Researcher: The target is a putative SPP1-family phage head-tail adaptor from Bacillota: MYNEIIKLRKIDRTYDEVGEPIETSTEIEVYAKILSIGQQEFYMAHTAGLKPELKFEIADYLDYQNESEIEHEGKIYRVLKTYRKSSKALEITVYGGVDLATS

The starting nanobody, numbered sequentially along its chain, is: QVQLQESGGGLVQPGGSLRLSCAASGSDSAPKNVGWYRQAPGKQREPVAISRLFNEPTYAEPVKGRFTISRDNAQNKVYLQMNSLKPEDTAVYYCWLEEPYSRSDSWGQGTQVTVSS

A model of the two together, with the target as the first chain:
Amino acid sequence: MYNEIIKLRKIDRTYDEVGEPIETSTEIEVYAKILSIGQQEFYMAHTAGLKPELKFEIADYLDYQNESEIEHEGKIYRVLKTYRKSSKALEITVYGGVDLATS
Amino acid sequence: QVQLQESGGGLVQPGGSLRLSCAASGSDSAPKNVGWYRQAPGKQREPVAISRLFNEPTYAEPVKGRFTISRDNAQNKVYLQMNSLKPEDTAVYYCWLEEPYSRSDSWGQGTQVTVSS
């Protein structure tokens, strides 16, 4: 069931001694499955002017460390929200997908 | 491009309060994340309080319980209520927002907060 591969991307922004931003990232690969985006979840995001695109489920919520981005099939998405579905599983809703070469 | 304008900074005695305001213009959608960073002289700019759409706000540990962020999406404003101010809160405070579909952040020009007896 968990046969999609996604990369959880953590983006850390700090500033050097002269005030210039420094951006670093780390990635981990996890297995996921794709879920349907619920009707109410879609409405809530849409009233804020955002369009959710995909929803993933990962089997172990401990694999998620508040990453802000997910890569899937050559696109980078932003995390909109997470929801702890069960004692272990985590749902992750994403939006704003862009191809890696264009961002 | 979103433009951000801070107000409400100033000089205050220890134990006092200030309320910072930030007005955003130039965007048709609510930002995903919006809030406040600060930078003291000789230090790195650090997050202070971030309001997150659909999630609880986050606060830097030194300000928890003293600062409260709030957000008015209808007026495109964000506020930082700063209570029980301490000299270590002295810094330039920057309004910050993460554009929902851009990879760039937007920053205000900053407002000085000075806590001194």

Modeller: All structures and binding outcomes here are predictions from modelled complexes, not measurements.

Researcher: What does Y101D in the binder's CDR3 do?

Modeller: The tyrosine lies against target L50, Y95 and G96 and hydrogen-bonds to the K51 backbone. Predicted binding is stronger with aspartate, so this becomes the working design. Only the L50 contact remains. Elsewhere, binder Q44 reaches target T14 and I22, while binder A30 and K32 lose contacts. The smaller residue may let the nanobody settle differently.

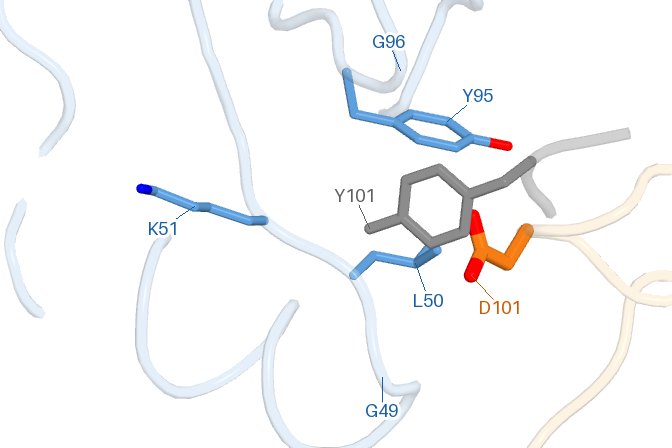
Y101D near target L50, K51 and Y95, with the old side chain gray, the new one orange and target residues blue. Here and below, any dashes link polar atoms that lie close in one sampled model; the description keeps to bonds found in a majority of the models.

Researcher: And S29L, in CDR1?

Modeller: That serine has no steady contact with the target in the working design. Leucine is strongly disfavored by the calculation, and no reliable complex emerges. The contacts don't explain this, so we keep serine.

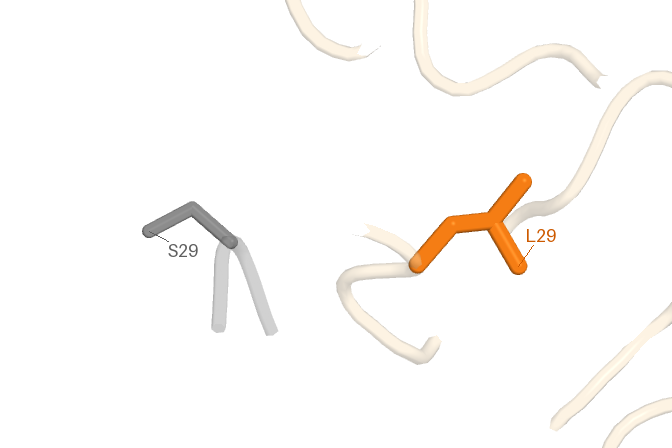
S29L laid onto the earlier pose, with no target residue close enough to draw.

Researcher: What about R103Q in CDR3?

Modeller: The arginine forms a salt bridge with target E69 and rests against target R78, despite their like charges. Glutamine brings a large predicted loss, leaving the binder's placement uncertain. Being shorter and neutral, it probably cannot replace the arginine's interactions.

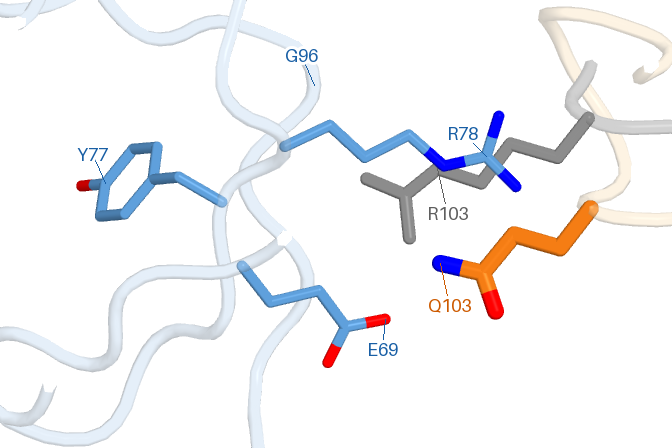
R103Q beside target E69, Y77 and R78.

Researcher: How does D105G fare, further along that loop?

Modeller: The aspartate only grazes target R13 and Y15. Still, glycine underperforms badly in silico, with no dependable pose. An acidic group near target R13 may matter more than those light contacts suggest.

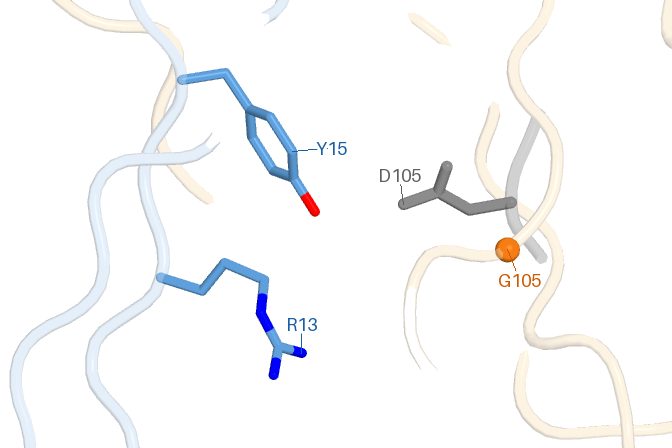
D105G near target R13 and Y15.

Researcher: And P100A, also in CDR3?

Modeller: The proline sits against L50, in a target loop, and its backbone hydrogen-bonds to target Y95. Predicted binding is weaker with alanine, and the pose becomes uncertain. Proline's ring restricts the backbone, which may hold CDR3 in shape for both contacts.

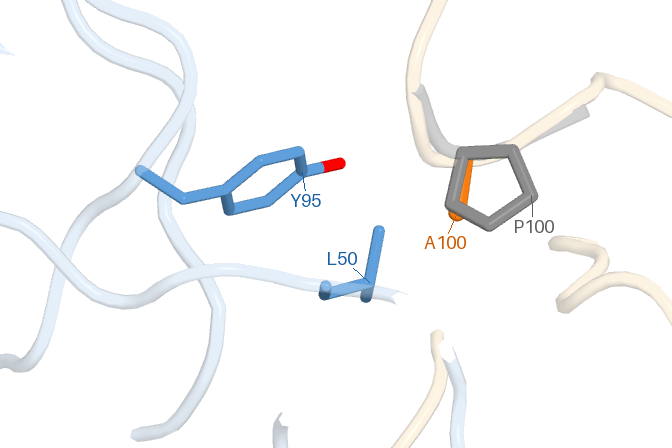
P100A beside target L50 and Y95.

Researcher: What happens with N55I in CDR2?

Modeller: The asparagine hydrogen-bonds to the backbone of L80, on a target strand. The edit gives a large predicted gain and joins the working design. Isoleucine nestles against target V79 and L80, while binder P31 picks up target T47 and binder L53 picks up Y95. Covering this hydrophobic patch seems worth more than the hydrogen bond.

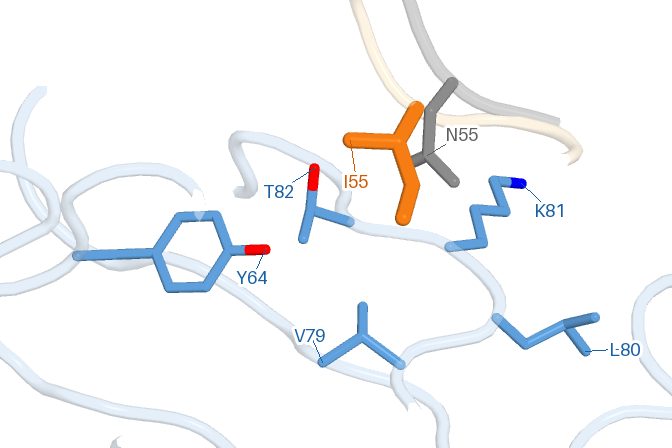
N55I next to target V79, L80 and K81.

Researcher: Back in CDR3, what about R103N?

Modeller: The arginine still leans on target R78, but now has no steady salt bridge to E69. Asparagine is heavily disfavored by the calculation and gives no trustworthy pose. Like glutamine, it may lack the reach to lie along the target's arginine.

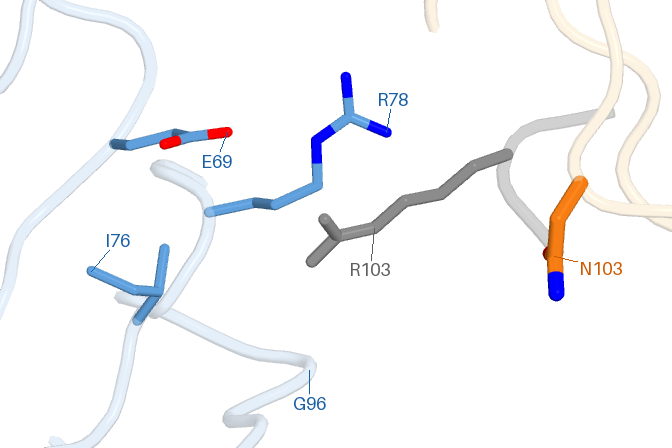
R103N laid onto the earlier pose, near target E69 and R78.

Researcher: And R103K, which keeps the charge?

Modeller: It replaces the same contact with target R78. Predicted binding is again far weaker, without a settled complex, so positive charge alone is not enough. Arginine's flat guanidinium group can stack against another arginine, and the lack of that group could explain all three substitutions.

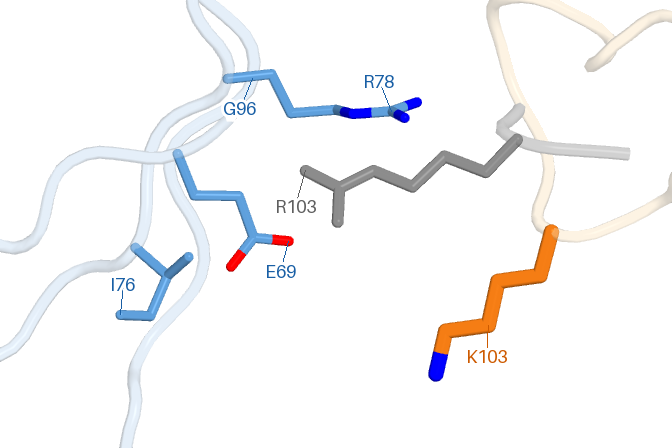
R103K laid onto the earlier pose, near target E69 and R78.

Researcher: What does D105T do?

Modeller: By now the aspartate just brushes target Y15. Threonine produces a steep predicted loss, and the binder cannot be placed with confidence. Both threonine and glycine remove the carboxylate, hinting that it matters, though so faint a contact explains little.

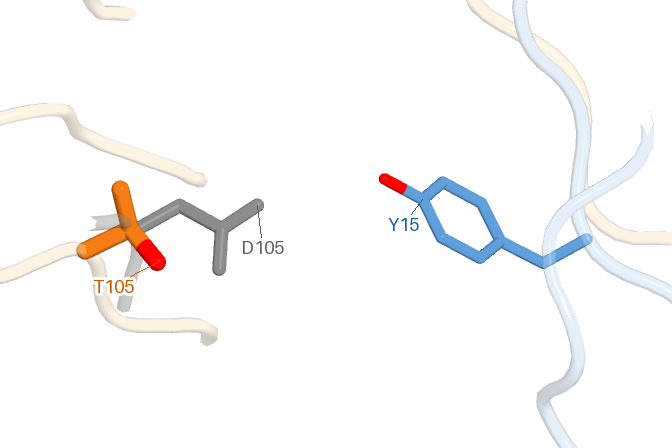
D105T laid onto the earlier pose, beside target Y15.

Researcher: What about E98K and P100S together in CDR3?

Modeller: The glutamate forms a salt bridge with target R78, and the proline contacts target L50 and Y95. This variant underperforms severely in silico and has no reliable pose. Lysine could repel R78 and serine could loosen the loop, but their effects cannot be separated.

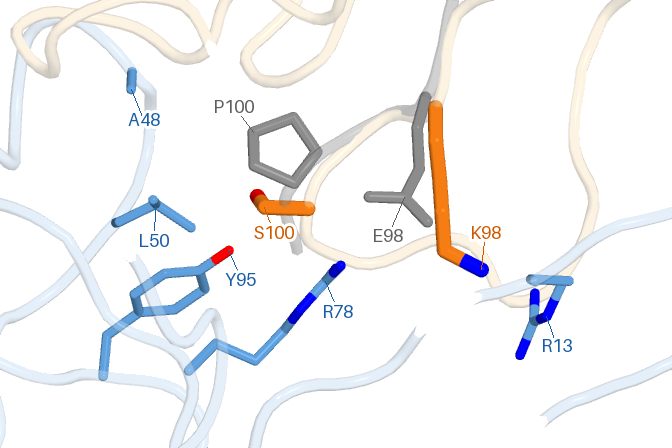
E98K and P100S laid onto the earlier pose, near target L50, R78 and Y95.

Researcher: And L53P in CDR2?

Modeller: The leucine fits against target L80 and Y95. Predicted binding is much weaker with proline, which hardly reaches L80. Binder I55 loses target V79 and L80, and binder P31 loses T47, although CDR3 adds contacts with target Y95 and Y15. Proline probably both shrinks the hydrophobic contact and distorts CDR2.

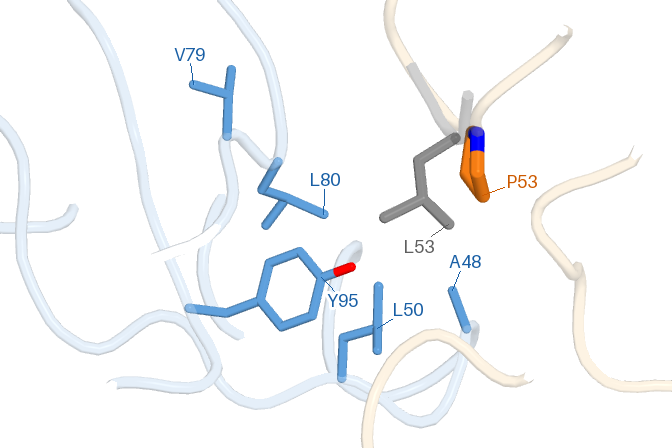
L53P near target L50, L80 and Y95.

Researcher: What if D101Y restores the original tyrosine?

Modeller: The aspartate touches only target L50. The reversal is a large predicted loss, with no convincing pose, so aspartate stays. This agrees with the earlier comparison: a small, acidic residue seems to suit this spot better than an aromatic ring, even though the ring once touched more of the target.

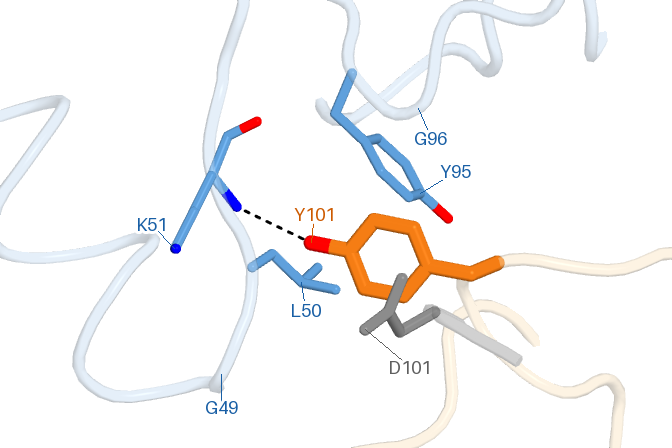
D101Y beside target L50, K51 and Y95.

Researcher: How do F54Y in CDR2 and D105E in CDR3 do together?

Modeller: The phenylalanine contacts target M44, L80 and K81, and the aspartate skims target Y15. The pair is favored by the calculation, and both enter the working design. Tyrosine keeps the ring's contacts, hydrogen-bonds to the backbone of M44 in the target's helix, and gains a backbone-to-backbone bond with L80. Glutamate hydrogen-bonds to Y15, and binder I55 shifts from target L80 to K81. The added hydroxyl and the longer acid could each help, but neither is tested alone.

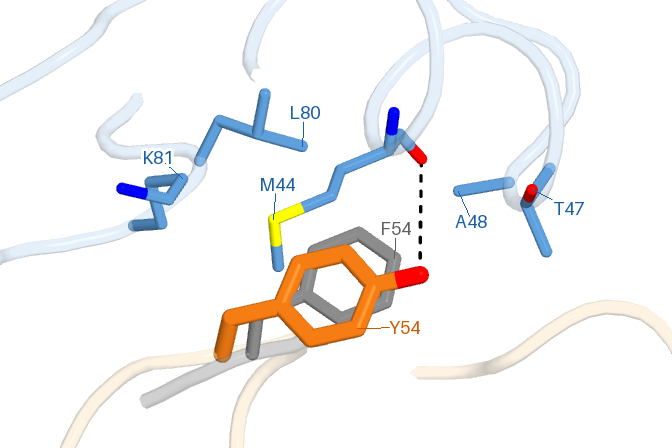
F54Y among target M44, L80 and K81.

Researcher: What about A30E in CDR1?

Modeller: The alanine now rests on A48 in the target's helix. Glutamate makes predicted binding far weaker. It scarcely meets A48, binder Y54 loses target M44, and binder L53 loses target Y95, though binder P100 gains contact there. A long, charged side chain probably fits poorly against this small nonpolar spot and displaces the neighbouring loop.

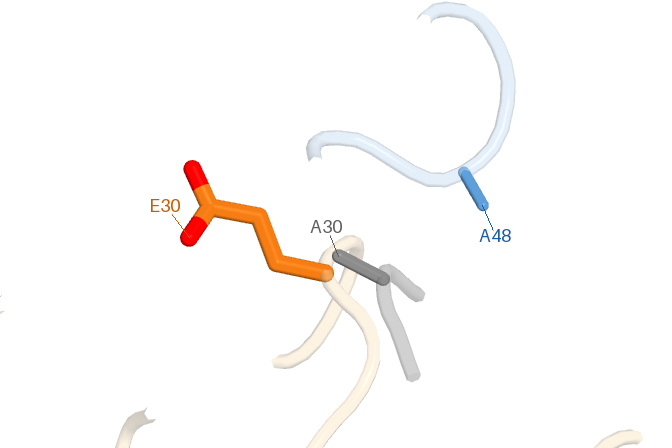
A30E beside target A48, with the old binder laid onto the new pose.

Researcher: And Y54A combined with P100V?

Modeller: The tyrosine engages target M44, L80 and K81. The proline touches target L50, with backbone hydrogen bonds to R78 and Y95. The calculation strongly disfavors the variant and finds no dependable pose. Losing the aromatic ring or the proline's rigidity could be responsible, and the pair doesn't tell us which.

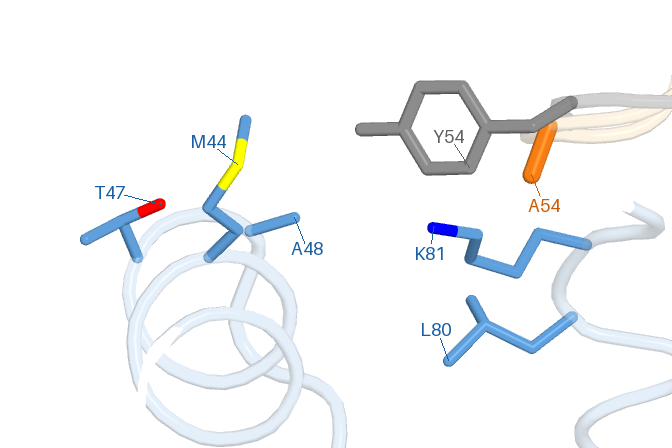
Y54A near target M44, L80 and K81.

Researcher: What does R52L do in CDR2?

Modeller: The arginine touches target S68 and sits near the like charge of target R78. Leucine underperforms by a wide margin in silico. It makes only glancing contact with either, and the interface rearranges. Binder L53 and Y54 pick up target L50, and binder N33 bonds to target Y95, but binder A30, Q44 and L53 lose target A48, Y15 and Y95, respectively. Arginine's reach may help position the binder despite the nearby charge.

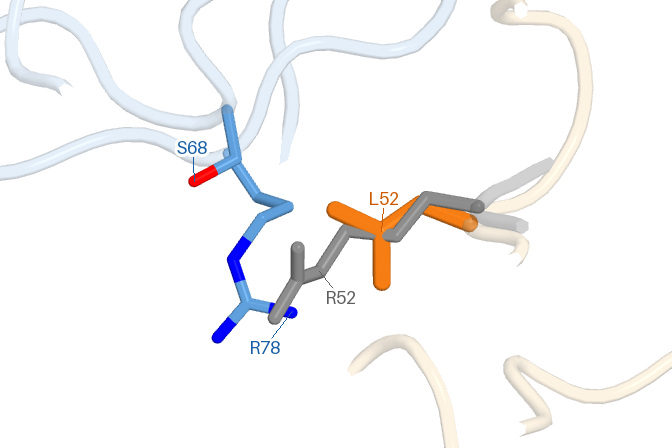
R52L near target S68 and R78.

Researcher: Which design comes out best overall?

Modeller: The one carrying Y101D, N55I, F54Y and D105E. Its predicted binding is far stronger than the starting design's, and its modelled interface is confident.

Its sequence is: QVQLQESGGGLVQPGGSLRLSCAASGSDSAPKNVGWYRQAPGKQREPVAISRLYIEPTYAEPVKGRFTISRDNAQNKVYLQMNSLKPEDTAVYYCWLEEPDSRSESWGQGTQVTVSS

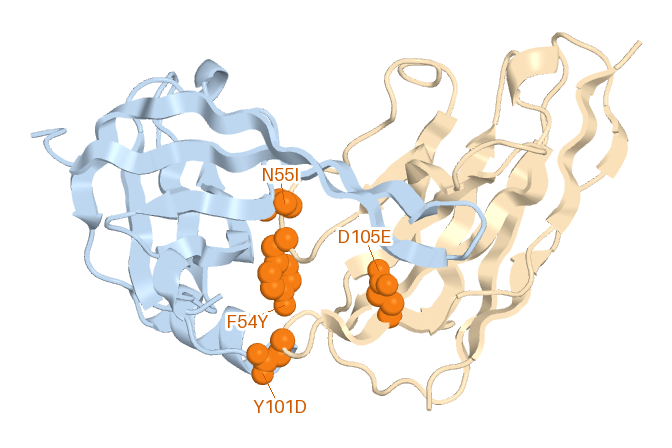
The whole final complex, with the target pale blue, the binder pale orange and side chains that differ from the start as orange spheres.

Researcher: So what does this target want from a binder?

Modeller: The predictions favor a hydrophobic CDR2 against the target's strand around L80 and K81: leucine at binder position 53, isoleucine at 55, and an aromatic ring at 54, where tyrosine also bonds to the helix. Binder position 30 does better with alanine than glutamate against target A48.

In CDR3, they favor proline at 100 and aspartate at 101 beside target L50, and an acid at 105 near target Y15. That tyrosine also meets the binder's framework residues Y37, Q44, R45 and W107, none of which is varied. Target R78 pairs with binder E98, an acid changed only alongside another edit, and is flanked by binder R52 and R103.

The predictions argue against replacing those arginines just because like charges are close, and against proline at binder position 53 or bulk at 29, 30 and 101. Even lightly touching positions such as 105 need care, since removing the acid there brings large predicted losses.